# Fitting a nanobody to a single-stranded DNA-binding protein

How can a binder grip a surface where exposed aromatic rings sit beside charges of both signs? Rings favor close nonpolar packing, while charged groups are costly to bury without a partner. This site on the single-stranded DNA-binding protein from Corynebacterium presents both, across several strands and neighboring loops.

Target sequence: MGATFVTIQGNLTEDPTYNNYPPSTTQLTRFRLAASKRRKTDDKDDSGKEIWVESDHLYIDVKCWGKLANNCRMSLRRGHPVTVTGKLITESWQETIYNAEGKQEAVMRSKIVLVASQVAFNLANFQVNSIKTETMTHTIPGSEEMKVRDSATFDFEAERREREQRERELASVSAAAPSFSDEAYNAMAGQEGGEQGSVDTPF

Starting nanobody: QVQLVESGGGLVQAGGSLRLSCAASGFDSSDSLDYWYRQAPGKEREWVAAIFDGDDTTEYADSVKGRFTISRDNAKNTVYLQMNSLKPEDTAVYYCYVVSFDDYWGQGTQVTVSA

In silico complex, binder last:
């Protein structure tokens, strides 16, 4: 019987990775989700703002297949807040390591992976434009019309470079009030991929 | 270390049949996309068949449709390719390819179809 279905809220730790497996129409997008519980303390910082702590940390790898994979790849980036519903599975694999004597040794590794059935964007601090993949549905007034894009032909490296350049320019203009205004998050994002692409969760 | 081990290749006359197997060792997942590819001498590697473990959806290259059948036995962690009505142009090294959170290639098995 027993598939384990969960709903997990969190933020992407890095841009999703994507593979298109032609000529099959099946696509795969992968990302890591960081979830935590935030609790307000009774304490305040030097400016009188409430101090929050994070607990119950969870890092989990998410797989999206097919049409959902394409839409997530085109829509989601590092730091985006999402709610993911799906089933948990265990994937296991054998790794080669070196033991204390310097000889190769095979060990079994495993991780819990969330196979997504739904991915929802959390709008608490973000605004979005949208389009139905079959037809045009909605564009924020004053915005250019969105078009459905094919992730197989989209130059993700060019978009990433342009986005990073815009973020650097915005940070220099808004240094007094960063858009996240979260020094911990900005520090993690600014650590040359420290929290993002280069930080592996030990779990 | 993860290994995909193909077997069942060999020499067969045109019109014959072979069944290829790809057994995964050191890897297990209940959510994968499994492929067969082939590469003939002097040609690029080409896709042959695919099966998505999630819903058993299968897809085939036009050149093999109706003659080849891909299947998966999850209990044995093995993917099969039943090849019927073989033709000399089916001669190639056949590779399995498994996609999950990571992706893996097999070493290949030779299929030779004589006229």

All structures and binding outcomes here are computed from models of the complex, not measured. Numbering runs sequentially along each chain rather than following an antibody scheme. Every mutation is in the binder, and each variant is made from and compared with the running best.

## L33F and V99K

Problem: Binder Leu33 in CDR1 packs on target Thr26 and Trp65, and binder Val99 in CDR3 on target Tyr21 and Trp65. What happens with a ring at the first position and a positive charge at the second?

Solution: The variant ranks worse. It has no reliable modeled pose, so any explanation is tentative. Phenylalanine may crowd the patch, or lysine may bury an unpaired charge.

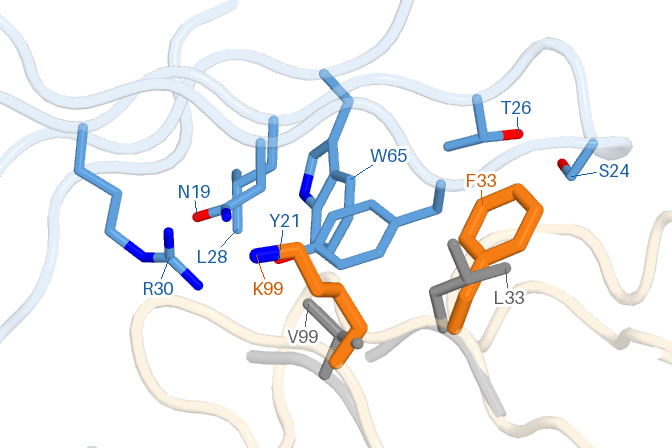
L33F and V99K, laid onto the earlier pose near target Tyr21, Thr26 and Trp65, with old side chains gray, new ones orange and target residues blue. In every panel, a dashed line is a polar contact in that particular model; a bond that most other predictions lack is treated as absent in the text.

## G26S, V99E and F101E

Problem: Binder Gly26 in CDR1 forms a backbone hydrogen bond with target Gln94, and Val99 lies against the target's rings. Binder Phe101 in CDR3 packs on target Arg30, Asp61, Lys63 and Lys111, its backbone bonding to Arg30 and Glu91. How do a serine and two glutamates fare?

Solution: This combination ranks far worse, and its placement is uncertain. Despite the basic target residues nearby, glutamates probably cannot replace the lost nonpolar packing.

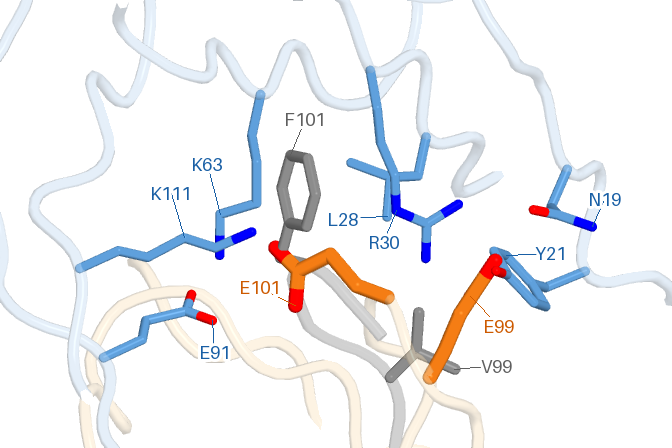
F101E and V99E, laid onto the earlier pose near target Tyr21, Arg30, Lys63 and Lys111.

## F52R and F101Y

Problem: Binder Phe52 in CDR2 rests on target Trp65, and binder Phe101 lies among the target's charged strand residues. What follows when one becomes arginine and the other gains a hydroxyl?

Solution: The pair ranks better and becomes the running best. Arg52 still packs on target Trp65, while Tyr101 now lies on target Trp93 and Lys111. Binder Phe27 also reaches Trp93, though binder Ser100 loses hydrogen bonds to target Lys63 and Glu91. The new aromatic cluster may explain the gain, but neither mutation is tested alone.

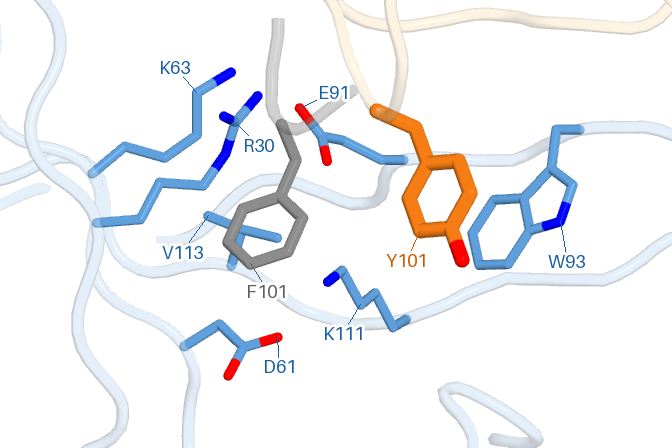
F101Y with target Arg30, Lys63, Glu91, Trp93 and Lys111.

## Y35W and Y101F

Problem: Binder Tyr35 in CDR1 packs on target Tyr21 and Pro22 and hydrogen-bonds to the Pro22 backbone. Binder Tyr101 touches target Trp93 and Lys111. How does the design respond to rings without hydroxyls?

Solution: It ranks worse. Trp35 retains only target Tyr21, and Phe101 only target Trp93. Binder Asp103 also loses its hydrogen bond to Tyr21. Thinner contact in both regions plausibly outweighs a new bond from binder Glu59 to target Ser24.

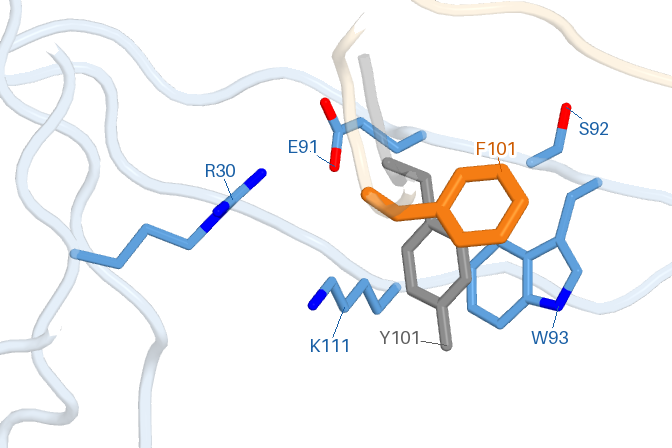
Y101F beside target Glu91, Trp93 and Lys111.

## G26H and Y104V

Problem: Binder Gly26 meets target Gln94 through its backbone, and binder Tyr104 in CDR3 only grazes target Trp93. What comes of adding a ring at the first and removing one at the second?

Solution: The result ranks worse. His26 keeps the backbone bond and packs on target Gln94, while Val104 makes no lasting contact. Binder Tyr35 and Trp47 both leave target Pro22, a distant effect the local contacts do not explain.

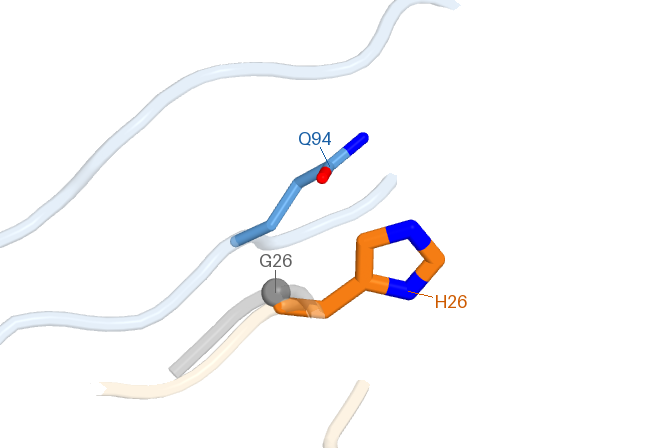
G26H next to target Gln94.

## L33Q and Y35W

Problem: Binder Leu33 now packs on target Tyr21, Thr26 and Trp65, beside binder Tyr35 on target Tyr21 and Pro22. How do an amide and a larger ring suit these neighboring positions?

Solution: Together they rank far worse, with no dependable pose. Glutamine may be too polar for this aromatic patch, and its length may leave little room for tryptophan.

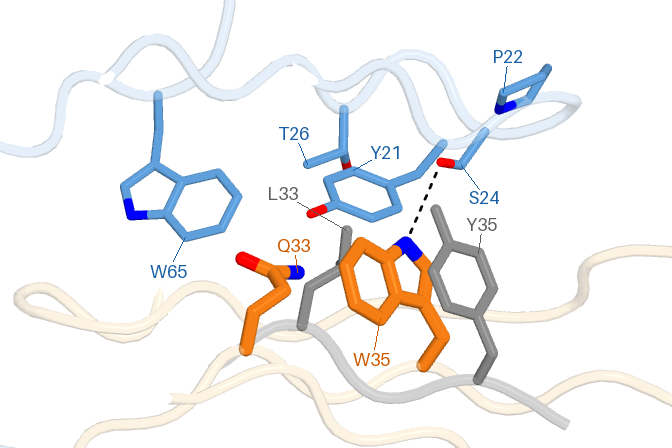
Y35W and L33Q near target Tyr21, Pro22, Thr26 and Trp65.

## G26I and L33T

Problem: Binder Gly26 bonds to the backbone of target Gln94, and binder Leu33 spans target Tyr21, Thr26 and Trp65. What do β-branched side chains do here?

Solution: The variant ranks far worse and cannot be placed with confidence. Isoleucine may restrict a backbone that glycine leaves flexible, and threonine may bring an unsatisfied hydroxyl against the rings.

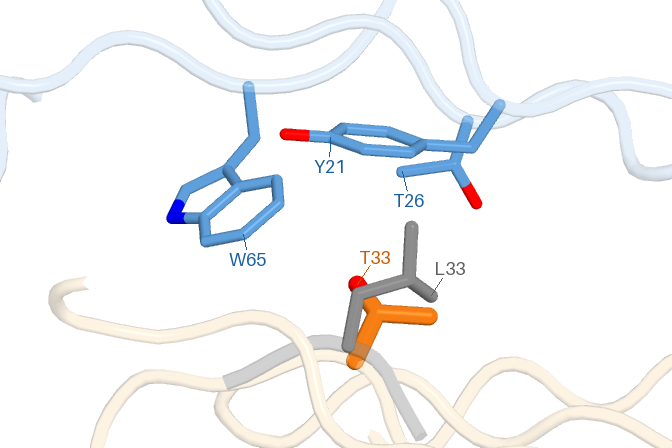
L33T among target Tyr21, Thr26 and Trp65.

## F27L and D103L

Problem: Binder Phe27 in CDR1 packs on target Trp93, and binder Asp103 in CDR3 hydrogen-bonds to target Tyr21. What is the effect of leucine at both?

Solution: The leucines rank worse. Leu27 only brushes target Ser92 and Trp93, and Leu103 scarcely reaches target Tyr21. Binder Tyr35 also loses target Pro22. Leucine seems to supply neither the broad face of a ring nor a substitute for the hydrogen bond.

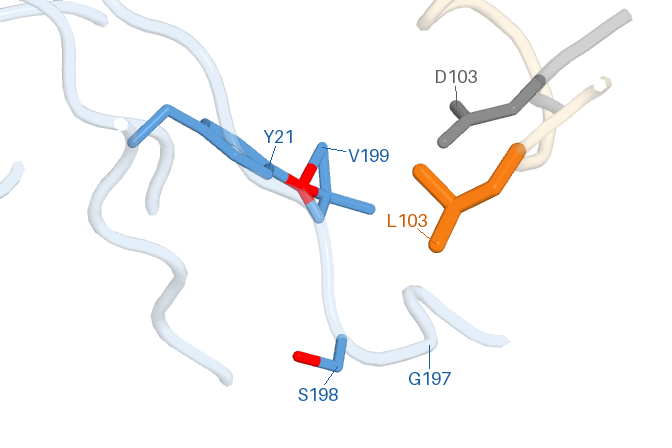
D103L with target Tyr21 and Gly197 to Val199.

## D28T and G54Y

Problem: Binder Asp28 in CDR1 pairs backbone to backbone with target Ser92, while binder Gly54 in CDR2 has no steady partner. What changes with threonine and tyrosine in their places?

Solution: This variant ranks better, and both mutations carry forward. Thr28 preserves the backbone bond, and Tyr54 packs on target Trp65 and Gly66. Binder Arg52 moves from Trp65 to pack and hydrogen-bond with target Thr26. The added ring is a plausible contributor, although threonine's preference for extended backbones could help too.

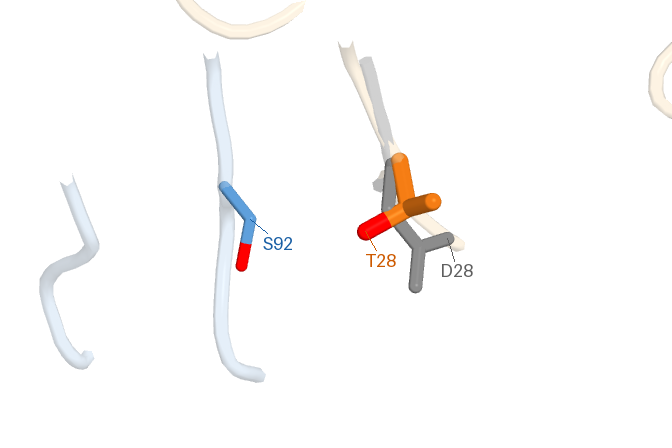
D28T alongside target Ser92.

## R52T and Y101K

Problem: Binder Arg52 packs and hydrogen-bonds with target Thr26, and binder Tyr101 lies on target Trp93 and Lys111. What if the first is shortened and the second turns positive?

Solution: The design ranks worse, and its pose shifts. Thr52 hardly reaches target Thr26. Lys101 keeps target Trp93 but leaves Lys111, possibly through charge repulsion. Binder Ser29 also loses its hold on target Glu91.

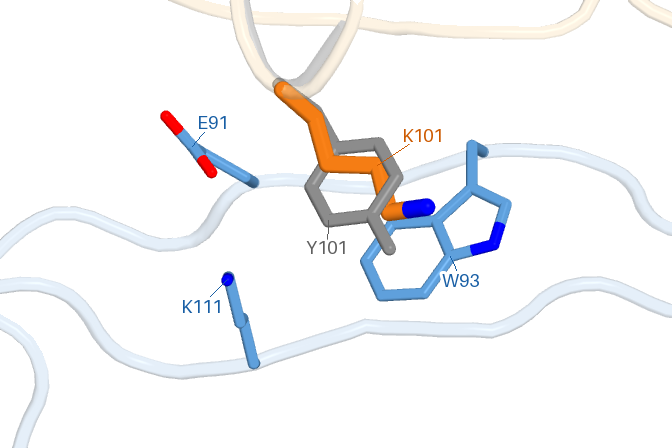
Y101K near target Glu91, Trp93 and Lys111.

## Y35W, Y101F and D102G

Problem: Binder Tyr35 now packs on target Tyr21 and bonds to its backbone. Binder Tyr101 contacts target Trp93 and Lys111, and binder Asp102 in CDR3 has no stable contact. How do the two ring swaps behave alongside a glycine?

Solution: The trio ranks far worse. Trp35 packs on target Tyr21 without the hydrogen bond, Phe101 loses target Lys111, and binder Asp103 again releases Tyr21. Gly102 has no lasting contact either, but may loosen CDR3.

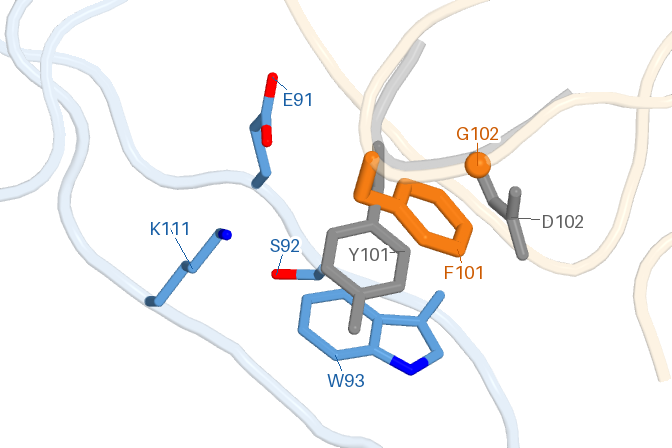
Y101F and D102G with target Glu91, Trp93 and Lys111.

## L33M, Y35R and V99L

Problem: Binder Leu33, Tyr35 and Val99 all pack on target Tyr21, with Leu33 also touching target Thr26 and Trp65. What happens when methionine, arginine and leucine take over?

Solution: The variant ranks worse and sits differently. Met33 keeps only target Trp65, Arg35 turns to target Gln27, and Leu99 meets target Asn19, Leu28 and Trp65. All three leave Tyr21, which binder Tyr37 picks up, and binder Arg52 loses target Thr26. The longer side chains probably disturb the fit around Tyr21.

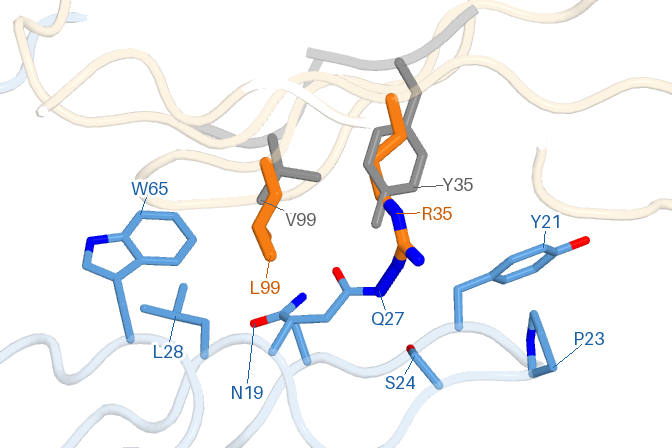
Y35R and V99L among target Asn19, Tyr21, Gln27, Leu28 and Trp65.

## Y35W, Y54E and S100L

Problem: Binder Tyr35 holds target Tyr21, binder Tyr54 covers target Trp65 and Gly66, and the backbone of binder Ser100 in CDR3 bonds to target Arg30. How do tryptophan, glutamate and leucine compare?

Solution: They rank far worse, in an altered pose. Trp35 just skims target Asn19 and Trp65, and Glu54 forms a salt bridge with target Lys87. Leu100 keeps the backbone bond and packs on target Glu91, which binder Ser29 loses. The salt bridge appears not to repay the lost ring packing.

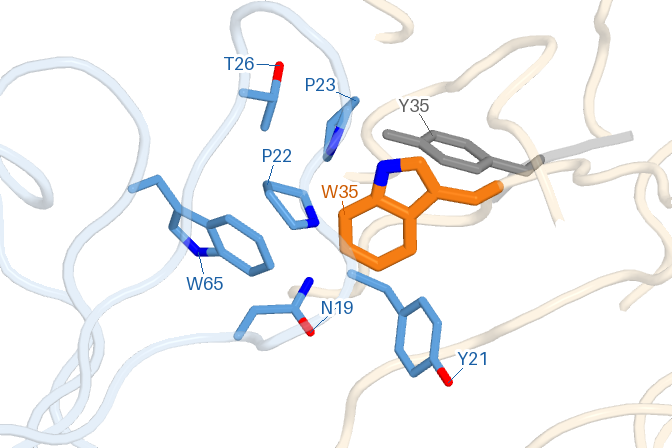
Y35W near target Asn19, Tyr21 and Trp65.

## L33A, Y35W and D53S

Problem: Binder Leu33 packs on target Tyr21, Thr26 and Trp65, binder Tyr35 holds target Tyr21, and binder Asp53 in CDR2 has no regular partner. What results from shrinking the first, enlarging the second and neutralizing the third?

Solution: The combination ranks better and is the new running best. Ala33 touches only target Trp65, while Trp35 packs on target Tyr21 and Thr26 and hydrogen-bonds to Ser24. Binder Trp47 and Glu59 add contacts with target Ser24 and Thr25, respectively.

Earlier Trp35 variants, which all rank worse, have leucine or glutamine at position 33, so alanine likely makes room for the larger ring. Ser53 stays out of steady contact, but an indirect contribution is possible.

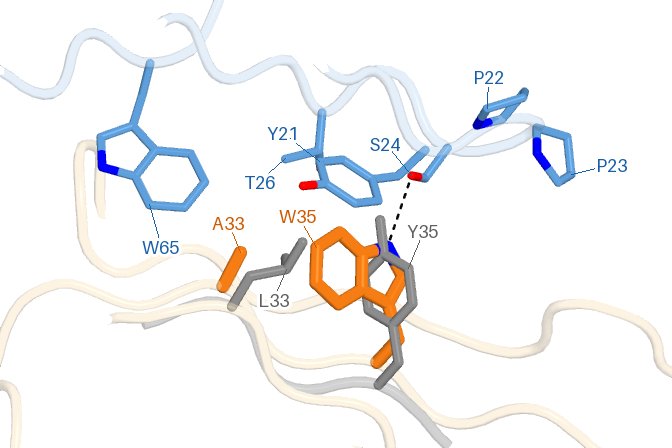
Y35W and L33A with target Tyr21, Ser24, Thr26 and Trp65.

## Y54L and S100F

Problem: Binder Tyr54 packs on target Trp65 and Gly66, and binder Ser100 now makes backbone hydrogen bonds to target Arg30 and Lys63. What follows from leucine at the first and phenylalanine at the second?

Solution: This pair ranks far worse. Leu54 leaves its partners and merely grazes target Lys87. Phe100 packs on target Glu91 but loses the backbone bonds. As with Leu100, bulk beside Glu91 may displace neighboring contacts, though both variants also remove Tyr54.

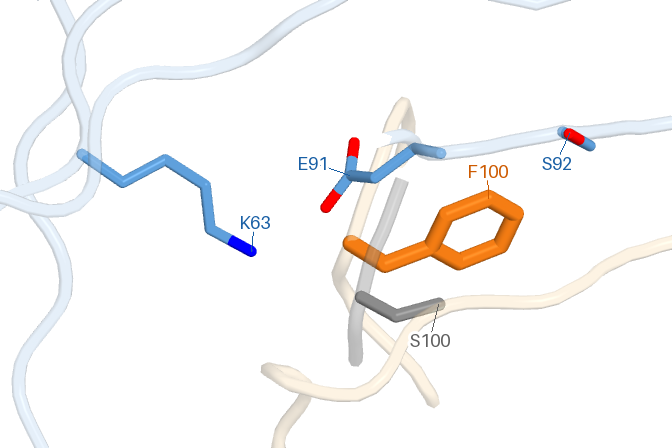
S100F beside target Lys63, Glu91 and Ser92.

## A33P and V99I

Problem: Binder Ala33 touches target Trp65, and binder Val99 touches target Tyr21. How does the design take a proline and an extra methylene?

Solution: It ranks far worse. Both new residues keep their partners, yet binder Phe27 leaves target Trp93, binder Asp31 loses its backbone bond to target Lys63, and binder Trp35 loses its bond to target Ser24. These CDR1 losses suggest that proline distorts the backbone, though isoleucine may also crowd the site.

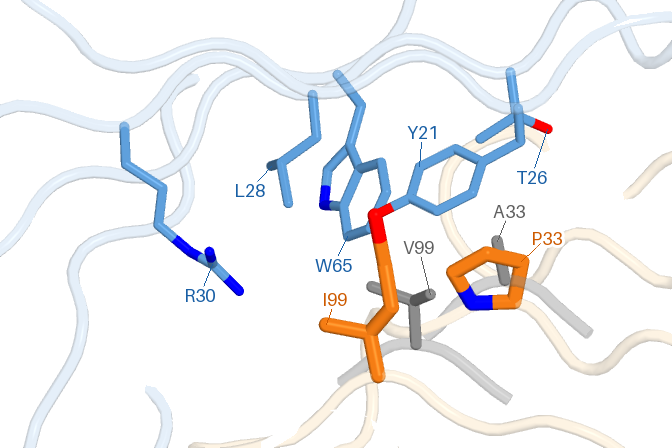
V99I and A33P near target Tyr21, Thr26 and Trp65.

## T28I, D31G and R52E

Problem: Binder Thr28 bonds to the backbone of target Ser92, and binder Arg52 holds target Thr26. Binder Asp31 in CDR1 forms a salt bridge with target Lys63, hydrogen-bonds to Trp65 and packs on Trp65, Ile89 and Val115, although it lies near the like charge of target Glu91. What do isoleucine, glycine and a charge reversal bring?

Solution: The variant ranks far worse, without a trustworthy pose. Removing Asp31's network is a likely cost, but it cannot be separated from the other mutations.

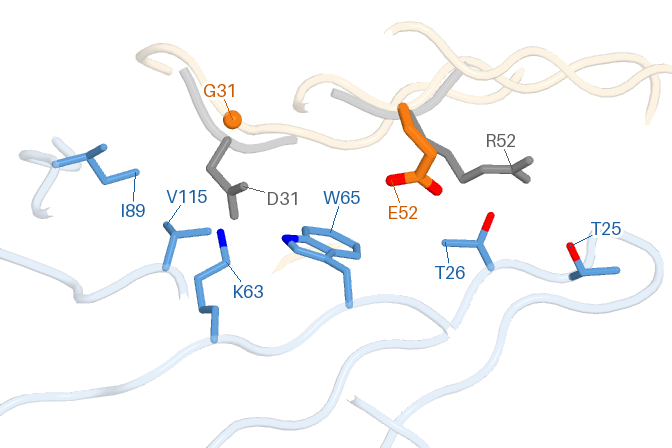
D31G and R52E, laid onto the earlier pose near target Thr26, Lys63, Trp65 and Ile89.

## What this target wants from a binder

The overall best carries D28T, L33A, Y35W, F52R, D53S, G54Y and F101Y. It ranks far better than the start, and its predicted interface is moderately confident.

Final nanobody: QVQLVESGGGLVQAGGSLRLSCAASGFTSSDSADWWYRQAPGKEREWVAAIRSYDDTTEYADSVKGRFTISRDNAKNTVYLQMNSLKPEDTAVYYCYVVSYDDYWGQGTQVTVSA

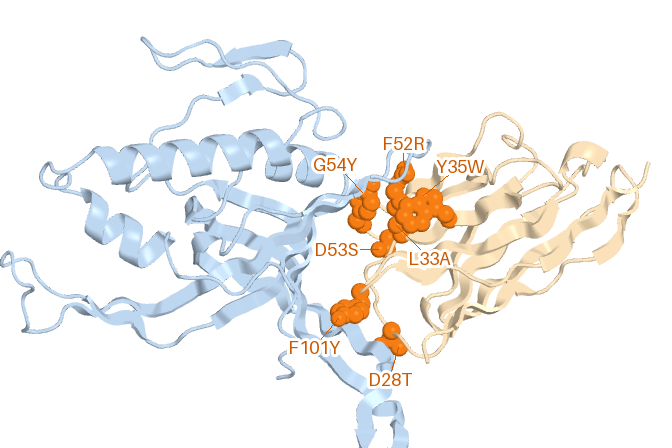
The final complex, with the target pale blue, the binder pale orange and side chains that differ from the start as orange spheres.

The predictions favor meeting the target's rings with rings: binder Trp35 on target Tyr21, binder Tyr54 on target Trp65, and binder Phe27 and Tyr101 on target Trp93. Compact nonpolar neighbors, binder Ala33 and Val99, complete the packing, and tryptophan at position 35 is favored only in the variant that brings in Ala33.

Along the strands, the predictions favor keeping the backbone bonds from binder Gly26 and Thr28 to target Gln94 and Ser92, and from binder Ser100 and Tyr101 to target Arg30. Polar side chains suit places with a specific partner: binder Asp31 with target Lys63, binder Ser29 with target Glu91, and binder Arg52 and Glu59 with target Thr26 and Thr25.

They disfavor charges at binder positions 99 and 101, polar residues or proline at 33, added bulk at 26, 99 and 100, and removal of the interface rings. Because every variant combines mutations, these preferences are inferences about side chains working together.